Q: The target is the UPF0225 protein FHR72_001602 from Actinomycetes: MRSNEVCPCGSGTAFGACCLPLHLGERHAASAEQLMRSRYSAYVVGDSAYVWRTWHPRTRPAEVNDLEVTWRRLEILDRVAGQAGDDVGEVEFRAHHRVGVLHERSRFEMRAGRWFYVDGDLLD

The starting binder is a nanobody: QLQLVESGGGLVQAGGSMRLSCAASRNIIFFSMGWHRQAPGKQRELVAKILFGKTDYADSVKGRFTISRDNTKNTVYLQMNSLKVEDTAVYYCAASRPMGYADYWGQGTQVTVSS

Co-folded model of the target and the binder:
């Protein structure tokens, strides 16, 4: 994906000005929502290293398995905490696929100045 | 979040066939579904997995076993043909979800192949 293309995360800004700097390690996510969006974009572009290193060590899988799923669109439905100064956050989202919708409320934790994905609940 | 229940195991003679079923408590369309087995004194090993029609098999079962799924019934199958005594094991259904943190496991079903 080129840096001037619209970011997959649905922010409406260019990938190079949105999620790419986070993928490159030039910046860290400032909020749980920004982490969620950047991880979604990483799944779309196939950056398994970013997905893995932003996964909380407590819950992190040995390898990232989901890069064979082609996501079409991300829809953020709700946010609970997850801002500067918070230790935890939640983001509820729908990830749209041609055959259906993955609906999850994800949990995030701040650890050593960086946000991490922990786990989430699948919602119908 | 997701419960898996295996069925269809039992005793079968070498050269025979058997079909295992795994019933899921919810929609599995986005899950990578698989079968693992554990023989006495051995480590659990992957037998077969399926995601969106894409399948993968352990070398020891290629050409003899077939994994399939029926998403309308939330069910995964393992058709086992040309069974050998070394296929004797407890067979477990497993699921992994995309963008998620956990694997889900069934209780296992015993398959015993007699000579």

Where is the site?

A: It spans target strands carrying Leu102 and Tyr117, helical Tyr43, and loops carrying Trp55 and Trp71. Numbering runs sequentially along each chain, with no antibody scheme. All structures and binding outcomes here are computed, not measured.

Q: The first round changes binder Met99 to Phe and Tyr101 to Gln, in CDR3. Is this variant expected to be worse at binding?

A: No, it is predicted to be better, and becomes the baseline. Phe99 keeps methionine's contacts with target Tyr43, Trp71, Phe93 and Leu102, adding Tyr40, Ala95 and a backbone hydrogen bond to Tyr117. Binder Gln101 retains only target Trp55. The ring probably fills this hydrophobic pocket better, though the two changes share the result.

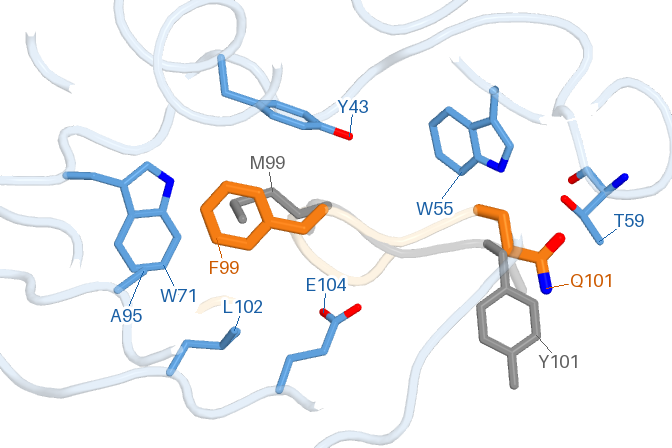
Met99 to Phe and Tyr101 to Gln, old side chains gray and new ones orange, with target Tyr43, Trp55 and Trp71 in blue. The close-ups each come from a single predicted structure, whose polar contacts are dashed; the text goes by what most predictions agree on, which may be fewer bonds.

Q: What is the expected effect of binder Ile29 to Met, in CDR1?

A: Essentially none, so the baseline stays. Either hydrophobic side chain rests against target Val99.

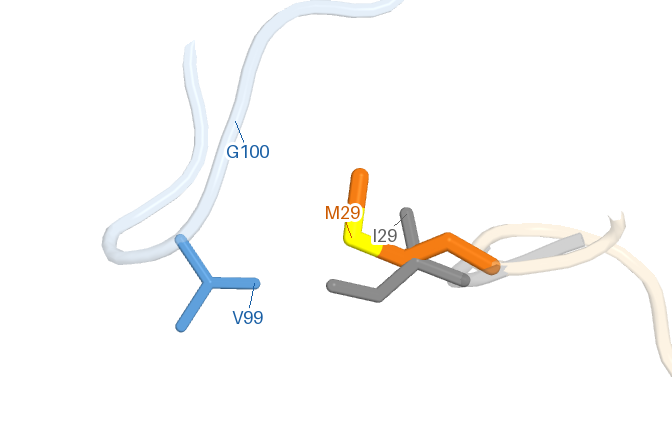
Ile29 to Met, with target Val99 and Gly100.

Q: Is weaker binding expected from binder Arg26 to Lys with Ile29 to Val, both in CDR1?

A: Yes, weaker binding is predicted. Lysine keeps the charge but loses the salt bridge to target Asp124, and valine only grazes target Val99. Both may lack the reach.

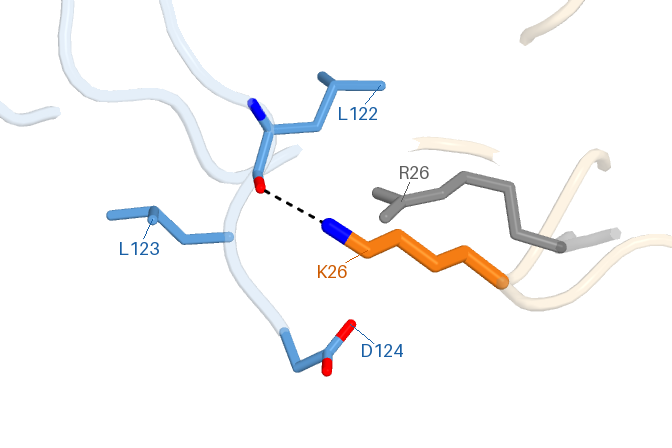
Arg26 to Lys, with target Leu122 and Asp124.

Q: Weaker or stronger: the binder with Phe31 to Lys, in CDR1, and Gln101 to His?

A: Far weaker, by prediction. The old residues touch target Leu122 and Trp55, respectively. The variant cannot be placed reliably, so there are no new contacts to explain the drop.

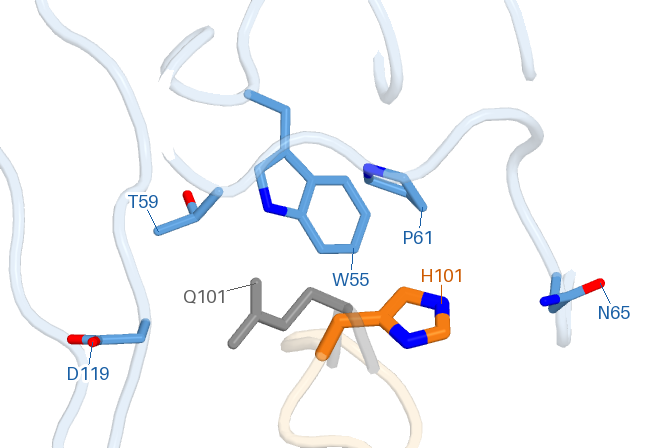
Gln101 to His, with target Trp55 and Pro61.

Q: Does binder Gly100 to Glu, in CDR3, weaken or strengthen the association?

A: It is predicted to weaken it greatly. Glycine makes little contact, whereas glutamate meets target Tyr117 and Asp119 and hydrogen-bonds to the target's Gly120 backbone. But its charge lands near target Glu104, and repulsion probably outweighs those gains.

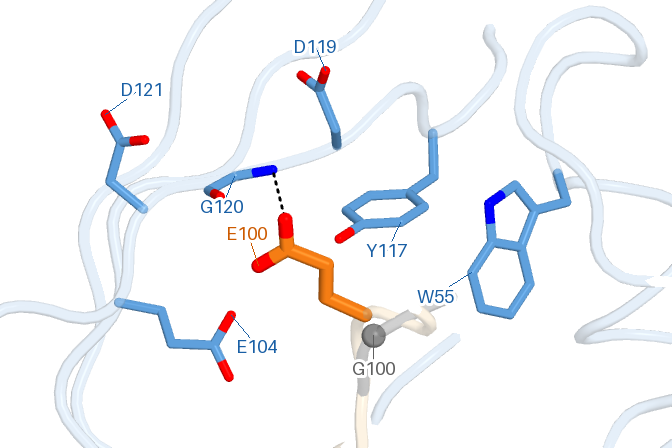
Gly100 to Glu, with target Glu104, Tyr117 and Asp119.

Q: Is it true that binder Arg26 to Tyr, with Pro98 to Tyr in CDR3, gives poorer predicted binding?

A: Yes, that is the prediction. Tyr98 gives up proline's contact with target Leu102 but gains hydrogen bonds to target Trp71 and the Asp66 backbone. Binder Tyr26 loses the salt bridge to target Asp124, which may cost more.

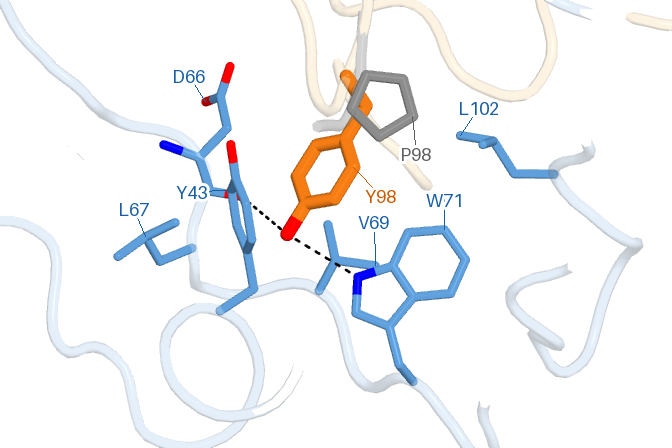
Pro98 to Tyr, with target Asp66 and Trp71.

Q: Is the binder with Phe30 to Gln, in CDR1, and Phe99 to Tyr worse than the baseline?

A: Yes, it is predicted to be worse. The pose shifts: Gln30 loses target Trp71 and His97, while binder Tyr99 loses target Tyr40, Phe93, Ala95 and Leu102. Added polarity may suit neither hydrophobic patch.

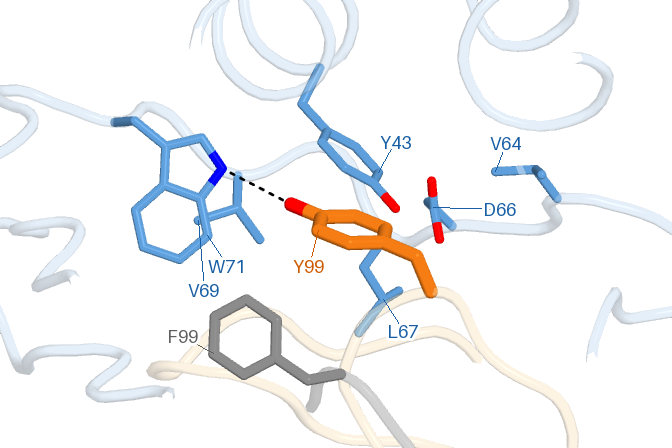
Phe99 to Tyr, the old binder laid onto the new pose, with target Tyr43, Asp66 and Trp71.

Q: What should binder Gly100 to Ser with Gln101 to Asn do to binding?

A: No real effect is expected, and neither is kept. Serine, like glycine, only brushes the target. Asparagine keeps target Trp55 and adds Pro61.

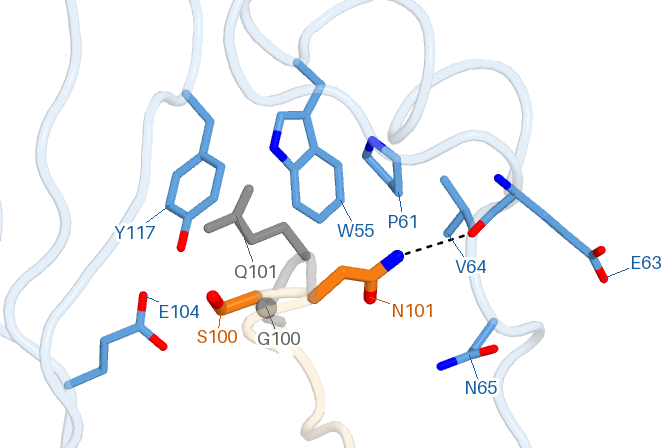
Gly100 to Ser and Gln101 to Asn, with target Trp55, Pro61 and Tyr117.

Q: Is weaker binding expected from binder Gly100 to Asn?

A: No, better binding is predicted, and this becomes the baseline. Asparagine hydrogen-bonds to target Tyr117, which glycine hardly reaches, and binder Gln101 gains target Val64 and Asn65. A neutral amide seems to supply a polar partner without glutamate's repulsion.

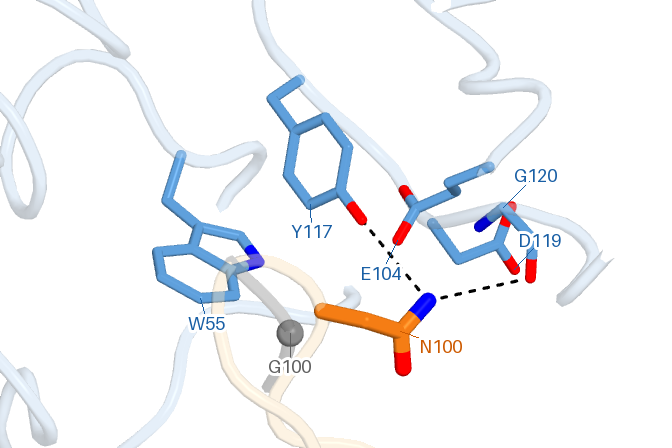
Gly100 to Asn, with target Glu104 and Tyr117.

Q: Weaker or stronger: the binder with Pro98 to Val and Asp103 to Glu, both in CDR3?

A: Stronger, as modelled, and both join the baseline. Valine touches target Trp71 and Leu102 just as proline does, and neither acid at binder position 103 makes a lasting contact. Binder Asn100 trades its hydrogen bond to target Tyr117 for packing. These contacts do not explain the gain.

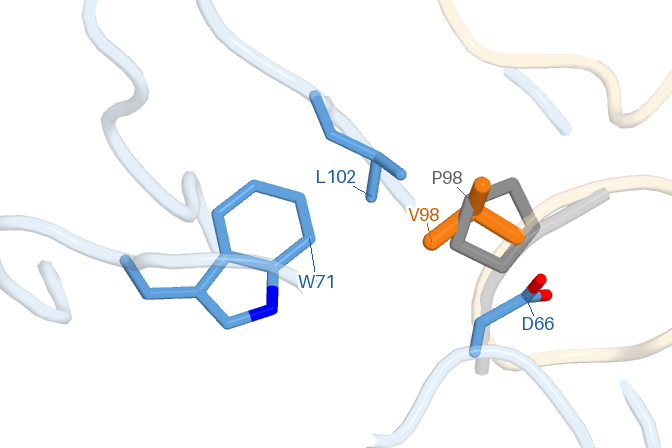
Pro98 to Val, with target Trp71 and Leu102.

Q: Does binder Ser96 to Arg with Asn100 to Tyr, in CDR3, weaken or strengthen the association?

A: It weakens the predicted association sharply. Arginine adds a salt bridge to target Asp66, but tyrosine loses asparagine's hydrogen bond to the target's Gly120 backbone. Binder Phe99 and Gln101 also lose contacts, suggesting that the added bulk displaces the loop.

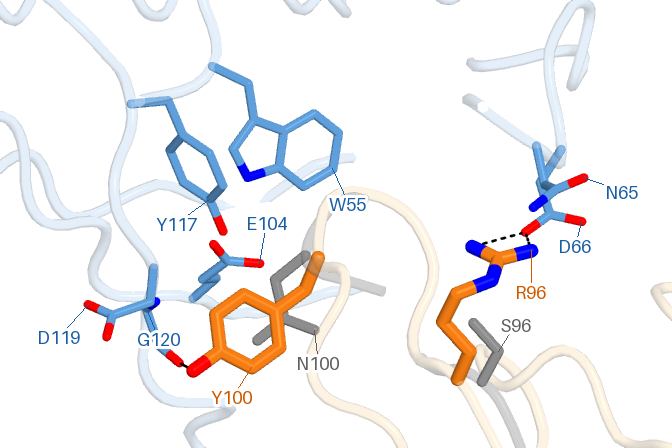
Ser96 to Arg and Asn100 to Tyr, with target Asp66, Tyr117 and Gly120.

Q: Is it true that binder Phe99 to Ser with Gln101 to Ala gives poorer predicted binding?

A: Yes, far poorer binding is predicted. Serine hydrogen-bonds to target Glu104 but gives up the ring's pocket contacts. Alanine keeps target Trp55 and Pro61, yet cannot make glutamine's hydrogen bonds to the target backbone at Glu63 and Asn65.

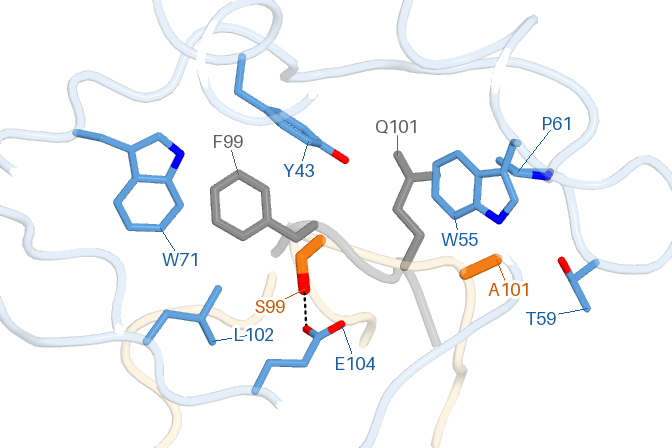
Phe99 to Ser and Gln101 to Ala, with target Trp55, Trp71 and Glu104.

Q: Is the binder with Ile29 to Trp and, in CDR2, Leu51 to His worse than the baseline?

A: Yes, it is computed to be worse. Tryptophan makes fuller contact with target Val99, and histidine meets target Asp66 as leucine does. The cost may be indirect: binder Phe52 loses target Val99, and binder Arg97 loses target Leu102 and its salt bridge to Asp124.

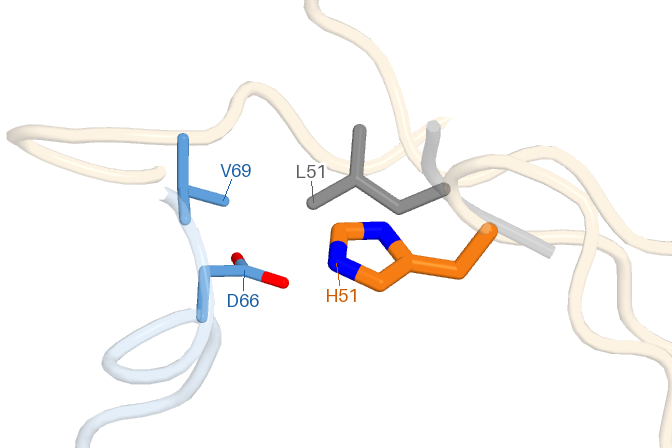
Leu51 to His, with target Asp66 and Val69.

Q: What is the expected effect of binder Arg26 to Lys with Phe99 to Ala?

A: Binding is expected to fall steeply. No dependable pose emerges, so the new contacts are unknown. Alanine presumably leaves the pocket by target Phe93 empty, and lysine may miss arginine's partner, target Asp124.

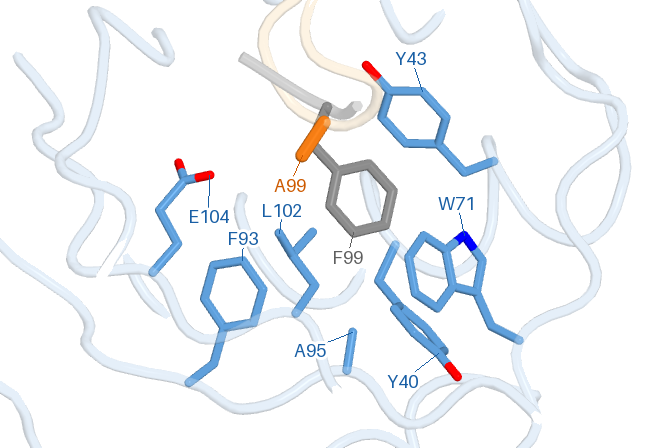
Phe99 to Ala, with target Tyr43, Trp71 and Phe93.

Q: Is weaker binding expected from binder Phe30 to His with Phe99 to Asp?

A: Yes, much weaker binding is predicted, again with an uncertain pose. Both old rings lie against target Trp71 and Leu102. Polar replacements, especially a charged one, would probably be costly to bury there.

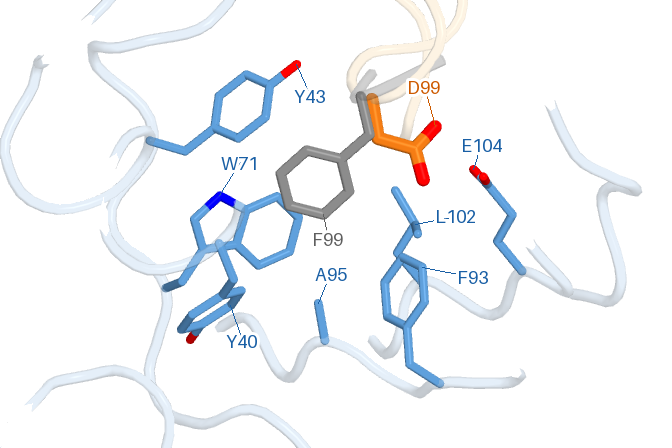
Phe99 to Asp, the variant laid onto the earlier design's pose, with target Trp71, Phe93 and Leu102.

Q: Weaker or stronger: the binder with Gln101 to Asn alone?

A: Weaker, by prediction. Asparagine keeps target Trp55 and Pro61 but loses Val64 and the hydrogen bonds to the Glu63 and Asn65 backbone, probably because it is shorter. In the earlier round pairing it with binder Ser100, glutamine has no such bonds to lose, which may explain the tie there.

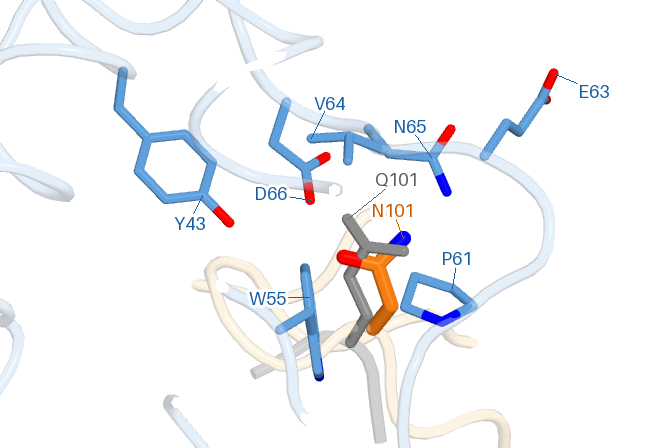
Gln101 to Asn, with target Trp55, Glu63 and Asn65.

Q: Which design comes out best?

A: The one carrying Pro98 to Val, Met99 to Phe, Gly100 to Asn, Tyr101 to Gln and Asp103 to Glu. It is predicted to bind far better than the start, with a confidently modelled interface.

Its sequence is: QLQLVESGGGLVQAGGSMRLSCAASRNIIFFSMGWHRQAPGKQRELVAKILFGKTDYADSVKGRFTISRDNTKNTVYLQMNSLKVEDTAVYYCAASRVFNQAEYWGQGTQVTVSS

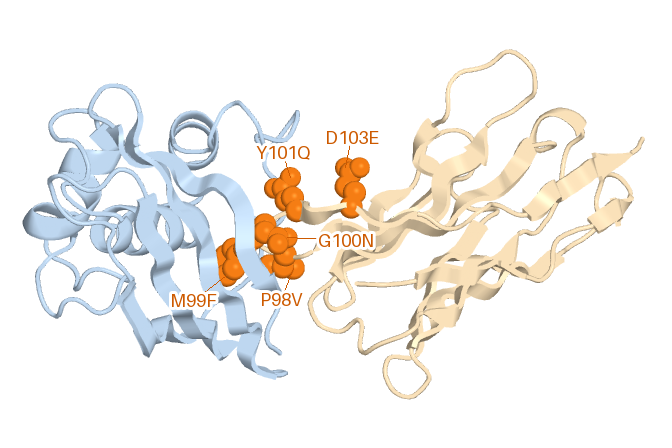
The whole final complex, target pale blue and binder pale orange, with side chains that differ from the start as orange spheres.

Q: What does this target want from a binder?

A: The predictions favor a hydrophobic center, with binder Phe99 in the pocket and Phe30 and Val98 alongside, all meeting target Trp71 and Leu102. Next to it they favor neutral amides: binder Asn100 by target Tyr117 and Gly120, and binder Gln101, long enough to reach the target's loop backbone. Binder Arg26 and Arg97 pair with target Asp124, while binder Phe31, Leu51 and Phe52 add packing.

They disfavor a negative charge at binder position 100 and, beside Asn100, a shorter amide at 101. On the less certain evidence of paired changes, they also disfavor replacing Arg26, putting small or polar residues at 99, making 30 or 31 polar, and adding bulk at 96 and 100 together.